Engineer: The target is a YCII-related domain-containing protein from Pseudomonas.

Target sequence: MLYAITLTYIESSDAINAVLDTHKNWLAHHLSTERILCAGPLAHGGGGFILAHAATLSEIEEMLADDPFVAEGLVRTDILAIQPALRATNFPGDWAEGAKPIAPGQG

Starting nanobody: DVQLQESGGGLVQAGGSLRLSCAASGSIFRDFLVGWWRQAPGKEREFVARISRAGRIKLADSVKGRFTISIDSAENTLALQMNRLKPEDTAVYYCFANRSRDYWGQGTQVTVSS

Folding the sequences together gives this model.
Amino acid sequence: MLYAITLTYIESSDAINAVLDTHKNWLAHHLSTERILCAGPLAHGGGGFILAHAATLSEIEEMLADDPFVAEGLVRTDILAIQPALRATNFPGDWAEGAKPIAPGQG
Amino acid sequence: DVQLQESGGGLVQAGGSLRLSCAASGSIFRDFLVGWWRQAPGKEREFVARISRAGRIKLADSVKGRFTISIDSAENTLALQMNRLKPEDTAVYYCFANRSRDYWGQGTQVTVSS
Repeated sequence: MLYAITLTYIESSDAINAVLDTHKNWLAHHLSTERILCAGPLAHGGGGFILAHAATLSEIEEMLADDPFVAEGLVRTDILAIQPALRATNFPGDWAEGAKPIAPGQG
Repeated sequence: DVQLQESGGGLVQAGGSLRLSCAASGSIFRDFLVGWWRQAPGKEREFVARISRAGRIKLADSVKGRFTISIDSAENTLALQMNRLKPEDTAVYYCFANRSRDYWGQGTQVTVSS
């Protein structure tokens, strides 16, 4: 399963900035284990986005519980679970198990 | 799935006190960002108080010094102690929990008469 995770800021930028380095270390760890696929700030501001994969929602919730932003109550979280049906052939298959690959130029 | 049920609302005179409770089924409050919001007639829902998973408490400025928020882990309930109530505190009070999505109770009416 893929999980689209939105973190919405509910505290001041000073409070966010005070734990930002620890949050980045948490991200780097989960990127290195390939639990998190990519992450970044929302383009319109006010929060961040994380794309992750796991077998269950509980695994994602356990991962997020250790995020300093979540643990300190600096963000509200929303998680959308996605069962991938289709993928581009260059998207890693392990991250979209059961998805049909569609090659470039396929019609 | 998480279900939230508020209790303890009612009519009270200005200067009085009320204690709201929220019971959860399906999950334990300590695993969530939890709190209270309120909505007066014709107004948008507004933040009152919250507790983070790490135990950090935040209160809205309008209720600081008057309201106290707590979790009873043994009974798995969230409480809001409201002291020195004002007519401006009249609203429907909602229990709130967030982890993967927002969960809201149905609300309990608090009416403060002058």

Analyst: Every structure and every effect of a sequence change here is inferred from computed predictions, not measured.

Engineer: Numbering each chain sequentially, the first swap is S100D in CDR3. The binder's Ser100 hydrogen-bonds to target Glu61 and lies against target Ile79, bonding backbone to backbone. Is the swap predicted to give the target a stronger partner?

Analyst: No, a far weaker one is predicted, so the starting design remains the current lead. The variant has no reliable pose, but a negative charge beside the target's Glu61 would plausibly be repelled.

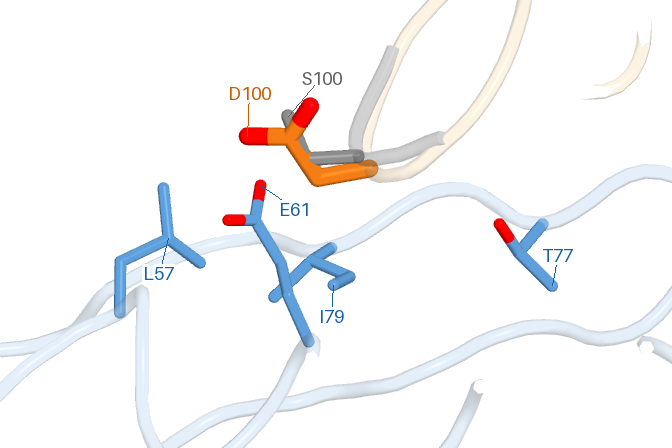
S100D laid onto the earlier design's pose, with the old side chain gray, the new one orange, and target Leu57, Glu61, Thr77 and Ile79 blue. In every panel, a dashed line is a polar contact in that particular model; the text goes by what most predictions agree on, which may be fewer bonds.

Engineer: In CDR2, Ser52 rests against target Glu72. Is S52R expected to gain or lose affinity?

Analyst: It is expected to lose a great deal, so serine stays. The binder can't be placed with confidence. Arginine looks like a natural partner for glutamate, but there may be no room here for such a long side chain.

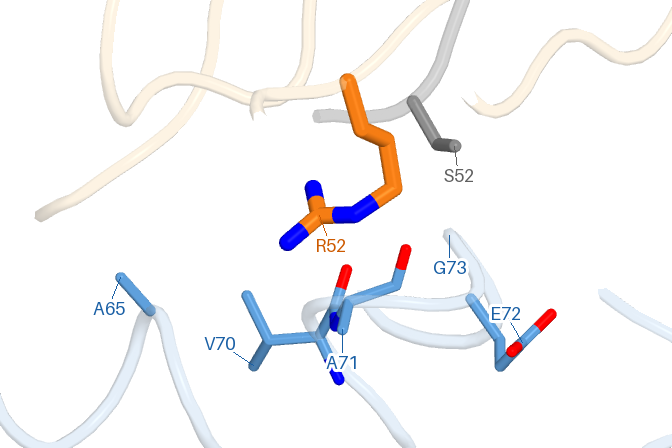
S52R with target Ala65, Val70, Ala71, Glu72 and Gly73.

Engineer: Phe29 in CDR1 has no consistent target contact, and Arg101 in CDR3 only grazes target Thr77 and Asp78. Is F29S+R101G predicted to bind more tightly or more loosely?

Analyst: Far more tightly in the prediction, and it becomes the current lead. Ser29 still makes no regular contact, and Gly101 grazes the same residues. Elsewhere, the binder's Phe32 settles onto target Glu61, Leu64 and Ala65. Binder Arg50 and Arg99 give up hydrogen bonds to target Ile10 and Thr77, respectively, and binder Ala54 leaves target Glu72. The loops may be shifting to seat the aromatic ring, though neither swap can be credited alone.

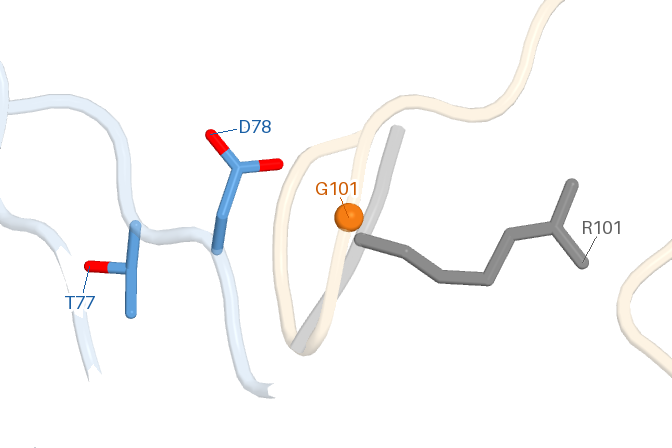
R101G with target Thr77 and Asp78.

Engineer: Arg99 in CDR3 leans on target Glu61 and forms a salt bridge with it. Would predicted binding for R99H be weaker than for the current lead, or stronger?

Analyst: Weaker, according to the prediction, so arginine stays. Histidine makes a hydrogen bond to that glutamate in place of the packing and the bridge. Its shorter, stiffer side chain may be unable to lie along the glutamate.

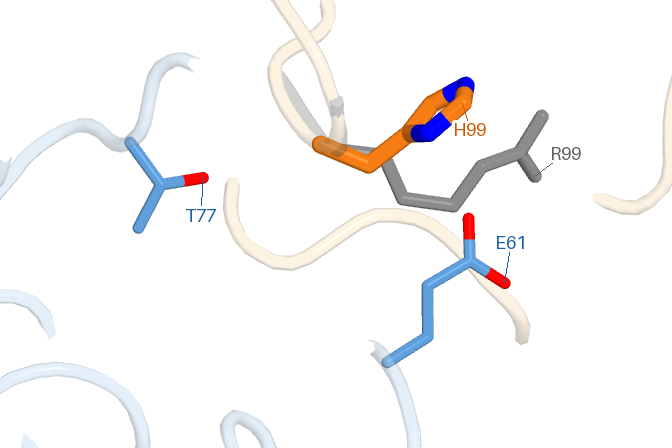
R99H with target Glu61.

Engineer: In the current lead, Ser52 hydrogen-bonds to the backbone of target Ala71. How would S52A change the interaction?

Analyst: It is predicted to strengthen it, and the swap is carried forward. Ala52 trades that hydrogen bond for contact with target Glu72. Given the arginine result, this looks like a tight spot that suits a small side chain, and a methyl group costs less to remove from water than a hydroxyl.

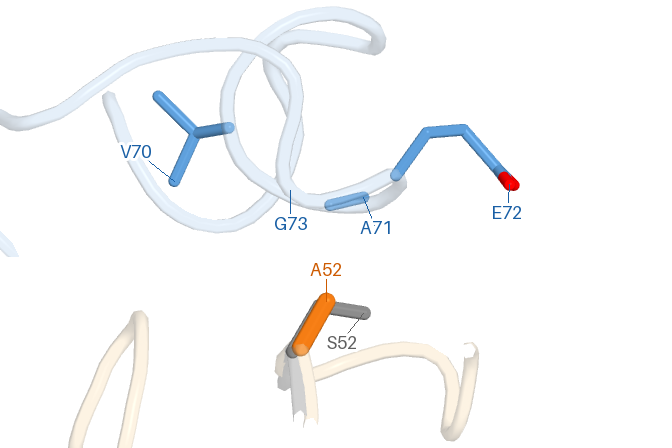
S52A with target Val70, Ala71, Glu72 and Gly73.

Engineer: Asp31 in CDR1 makes no lasting contact with the target. Is D31L expected to make a stronger partner than the current lead?

Analyst: Yes, a stronger one is predicted, and it takes over as the current lead. Leu31 makes no lasting contact either, so the contacts don't explain the gain. Removing a negative charge near an acidic surface might help, but that is conjecture.

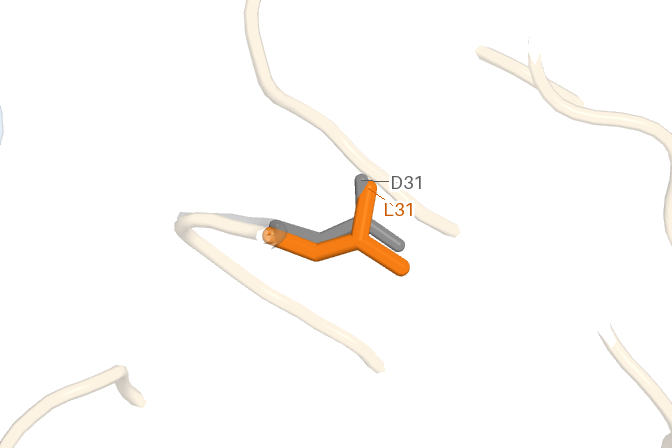
D31L, with no target residue close enough to be drawn.

Engineer: The binder's Gly101 just brushes target Thr77 and Asp78. Is G101S predicted to gain or lose affinity?

Analyst: Likely neither; predicted affinity holds, and the current lead keeps glycine. Serine brushes the same residues, which suggests that the loop doesn't depend on glycine's unusual flexibility.

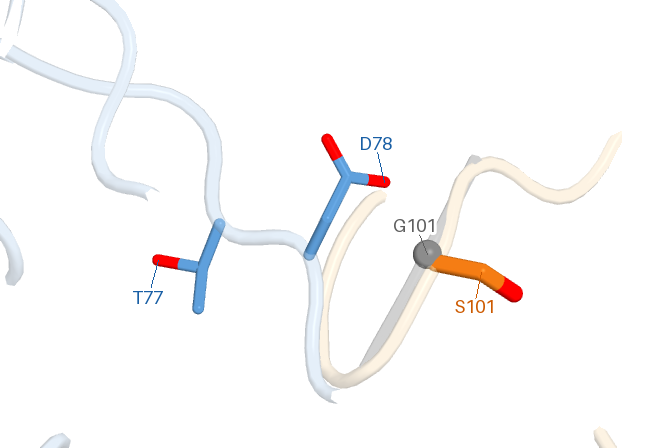
G101S with target Thr77 and Asp78.

Engineer: The next step returns to the binder's Arg99, with its packing and salt bridge on target Glu61. Is modelled binding tighter or looser with R99Q?

Analyst: Neither; it is expected to bind about as well, and arginine stays. Glutamine loses the bridge but still lies against the glutamate. Set beside histidine, which loses both, this suggests that packing by a flexible side chain matters more here than charge.

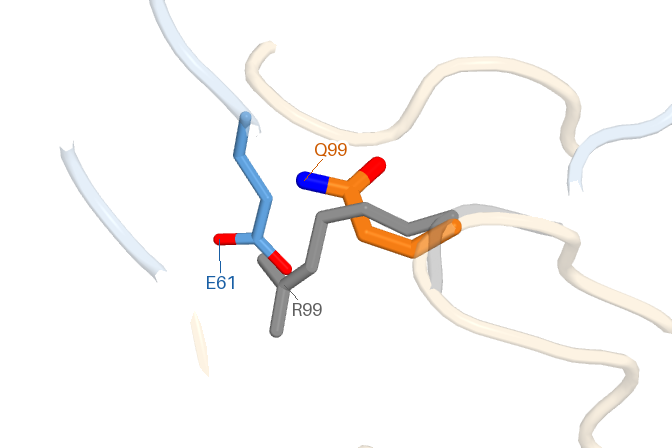
R99Q with target Glu61.

Engineer: Asn98 in CDR3 sits against target Arg76 and hydrogen-bonds to the backbone of target Thr77. Would N98Q be expected to bind more weakly or more strongly?

Analyst: Much more weakly, by the prediction, so it is dropped. Gln98 keeps those contacts and adds packing on target Thr77, while binder Arg56 gains contacts with target Glu11, Glu72 and Leu74. However, binder Ser100 loses its backbone bond and packing with target Ile79. The extra methylene probably pushes CDR3 out of line with the target's strand.

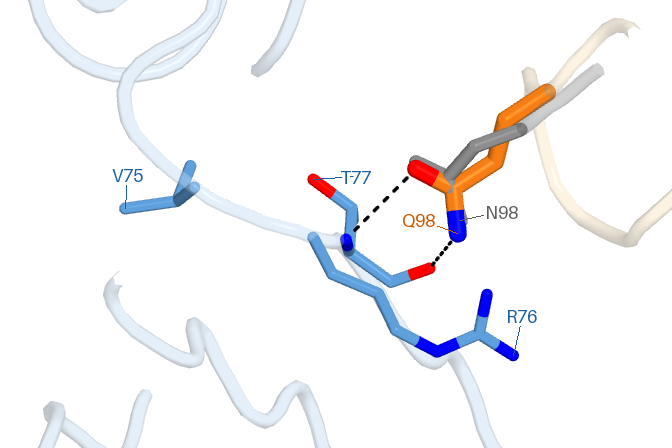
N98Q with target Val75, Arg76 and Thr77.

Engineer: In CDR2, Arg53 touches target Ala65, and Arg56 forms a salt bridge with target Glu72. How would R53N+R56D change the interaction?

Analyst: It is predicted to weaken it greatly, so both arginines stay. No dependable pose emerges. Stripping positive charge and putting an aspartate near that glutamate probably suits this acidic patch poorly, although the effects of the two swaps can't be separated.

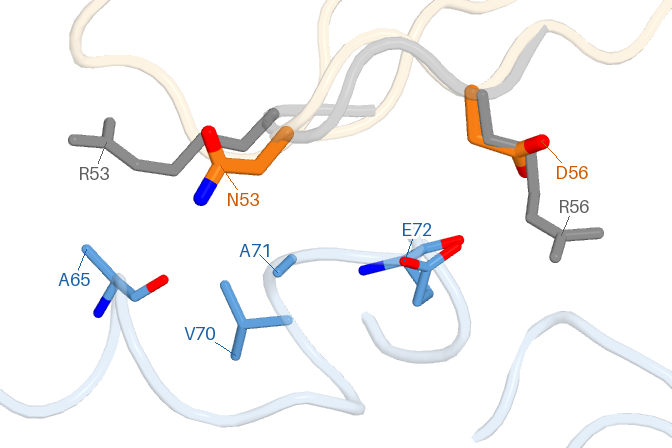
R53N+R56D laid onto the earlier design's pose, with target Ala65, Val70, Ala71 and Glu72.

Engineer: Leu33 in CDR1 nestles against target Ile10, Gly73 and Arg76, while binder Ala52 meets target Glu72. Is L33N+A52V predicted to give the target a stronger partner?

Analyst: No, a far weaker one is expected, and the current lead stands. Asn33 exchanges leucine's packing for a hydrogen bond to the backbone of target Val75, and Val52 touches target Glu72 and Gly73. Binder Arg50 leaves target Ile10 and bonds to the Gly73 backbone instead. Lost hydrophobic contact, crowding by valine, or both could be responsible.

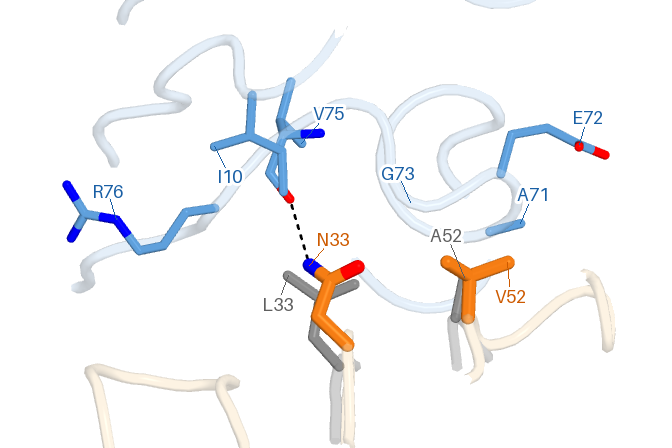
L33N+A52V with target Ile10, Ala71, Glu72, Gly73, Val75 and Arg76.

Engineer: Phe32 in CDR1 now covers target Glu61, Leu64, Ala65, Val70 and Thr77, and binder Gly101 skims target Thr77 and Asp78. Is F32L+G101A predicted to bind more tightly or more loosely?

Analyst: Far more loosely, as modelled, so neither swap is kept. Leu32 reaches only target Ala65 and Val70, while Ala101 skims the surface as glycine does. Binder Leu33 also loses target Gly73, and binder Arg50 loses its bond to the target's Ile10 backbone, which the current lead has regained. The missing ring is the likelier cause, but this step doesn't isolate it.

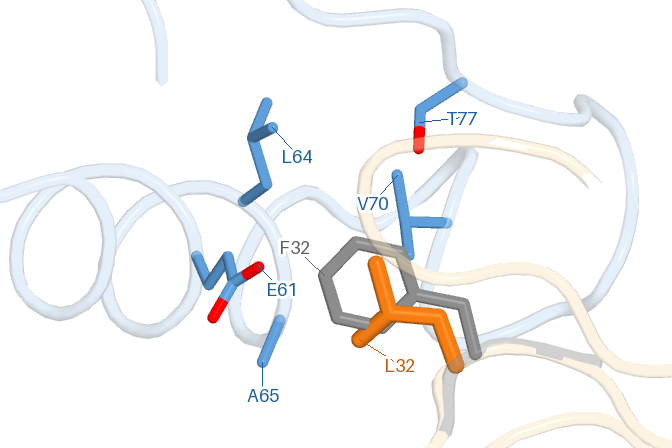
F32L with target Glu61, Leu64, Ala65, Val70 and Thr77.

Engineer: N98L replaces the binder's asparagine that contacts target Arg76 and bonds to the Thr77 backbone. Is it expected to gain or lose affinity?

Analyst: A heavy loss is predicted, so asparagine stays. Leu98 still meets target Arg76, but its side chain can't hydrogen-bond. Binder Ser100 again loses its bond and packing with target Ile79, and new contacts from binder Arg56 to target Glu11 and Glu72 don't compensate. Similar size without the polar group seems insufficient to hold the loop in place.

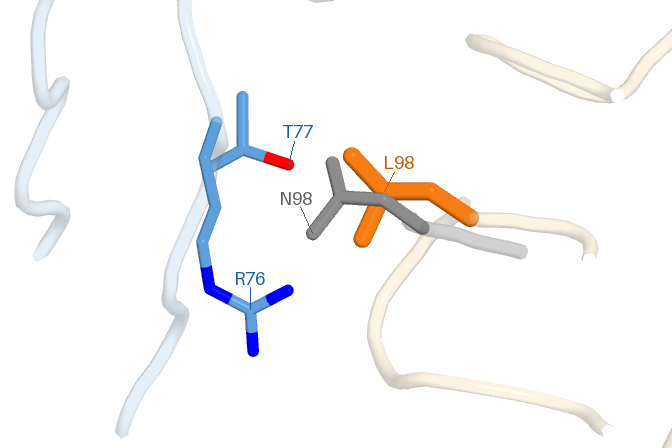
N98L with target Arg76 and Thr77.

Engineer: N98H puts a polar ring in place of that same asparagine, against target Arg76 and the Thr77 backbone. Would its computed binding be weaker than the current lead's, or stronger?

Analyst: Weaker, the prediction says, and it is set aside. His98 keeps asparagine's contacts and adds a hydrogen bond to the side chain of target Thr77. Binder Arg53 gains a backbone bond with target Ala71, and binder Arg56 pairs with target Glu11. Yet binder Ser100 again loses its backbone bond to target Ile79. Its packing there survives, which may explain why the loss is milder than with glutamine or leucine.

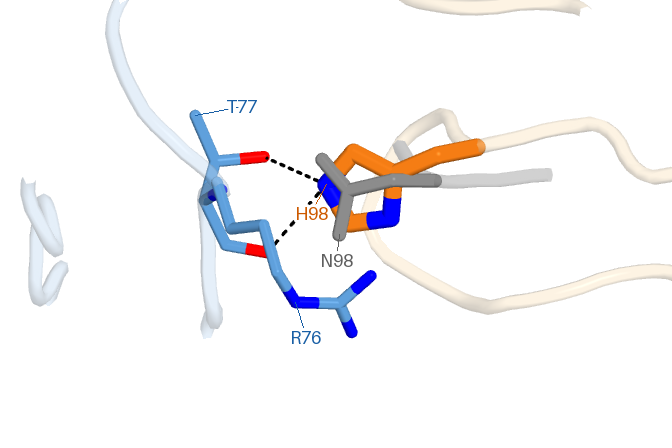
N98H with target Arg76 and Thr77.

Engineer: How would F32L alone change the interaction, given that the binder's ring spans target Glu61, Leu64, Ala65, Val70 and Thr77?

Analyst: It is predicted to weaken it sharply, so phenylalanine stays. Leucine holds on to target Ala65, Val70 and Thr77 but misses Glu61 and Leu64. Binder Arg50 moves its hydrogen bond from target Ile10 to Gly73, which binder Leu33 no longer touches, and binder Ser100 bonds to target Glu61 instead of Ile79. This swap is damaging even without G101A, probably because leucine can't cover the patch as a broad ring does.

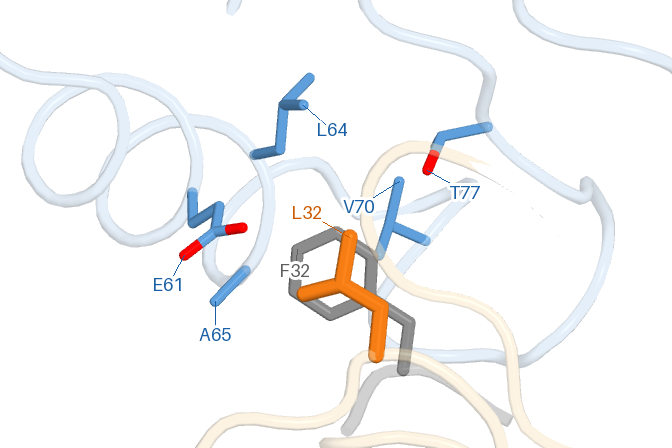
F32L with target Glu61, Leu64, Ala65, Val70 and Thr77.

Engineer: The binder's Gly101 makes only glancing contact with target Thr77 and Asp78. Is G101Q expected to give the target a stronger partner?

Analyst: No, an equivalent one is predicted, so the current lead is unchanged. Glutamine's contact is just as slight, and binder Arg56 picks up packing and a salt bridge with target Glu11 to no evident benefit. Since serine is also tolerated, the side chain here probably has room but little to do.

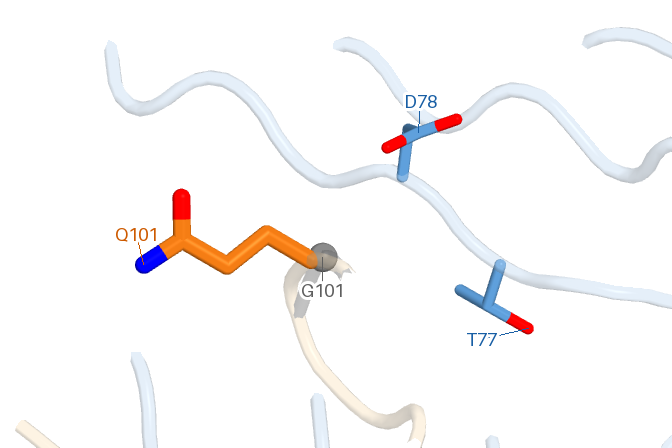
G101Q with target Thr77 and Asp78.

Engineer: Asp102 in CDR3 lies against target Arg76 and forms a salt bridge with it. Is D102R expected to gain or lose affinity?

Analyst: It is predicted to lose affinity, so aspartate stays. Arg102 finds a salt bridge with target Asp78, and binder Ser100 gains contact with target Leu57. But the new arginine still lies against target Arg76, and turning that attraction into repulsion probably outweighs the gains.

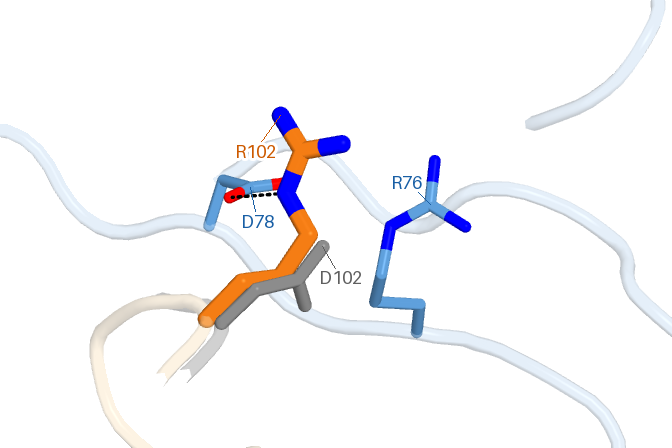
D102R with target Arg76 and Asp78.

Engineer: Which design comes out best overall?

Analyst: The one carrying F29S+D31L+S52A+R101G. It is predicted to bind far better than the starting nanobody, with a confidently modelled interface.

Its sequence: DVQLQESGGGLVQAGGSLRLSCAASGSISRLFLVGWWRQAPGKEREFVARIARAGRIKLADSVKGRFTISIDSAENTLALQMNRLKPEDTAVYYCFANRSGDYWGQGTQVTVSS

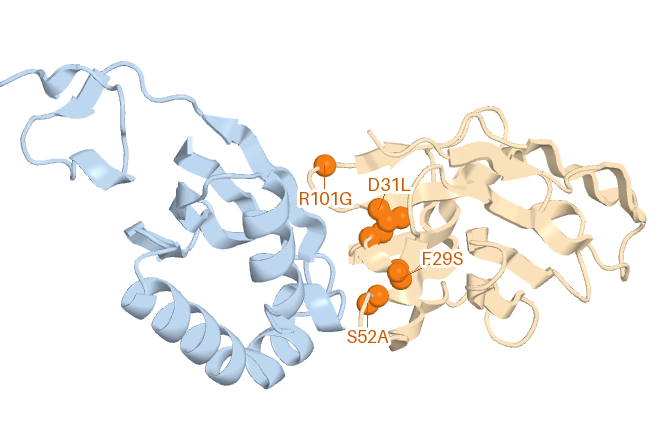
The whole final complex, with the target pale blue, the binder pale orange, and the side chains that differ from the start as orange spheres.

Engineer: What does this target want from a binder?

Analyst: In CDR1, the predictions favor a broad aromatic ring at position 32, over target Leu64, Ala65 and Val70, with hydrophobic Leu33 alongside. Leucine is preferred to aspartate at 31, for unclear reasons. In CDR2, they favor a small alanine at 52 amid positive charges: binder Arg50 and Lys58 pair with target Glu11, and binder Arg56 with target Glu72, although none of these charges is tested alone.

In CDR3, they favor short, polar Asn98 and Ser100, which hold the loop along the target strand from Arg76 to Ile79, and an acid at 102 facing target Arg76. Binder position 99 takes a long, flexible arginine or glutamine, and 101 accepts glycine, serine or glutamine.

On the binder, the predictions argue against shrinking the ring at 32, adding bulk at 52, histidine at 99, and placing like charges face to face. They also disfavor swaps at 98 that cost the backbone bond to target Ile79, even when new contacts appear elsewhere.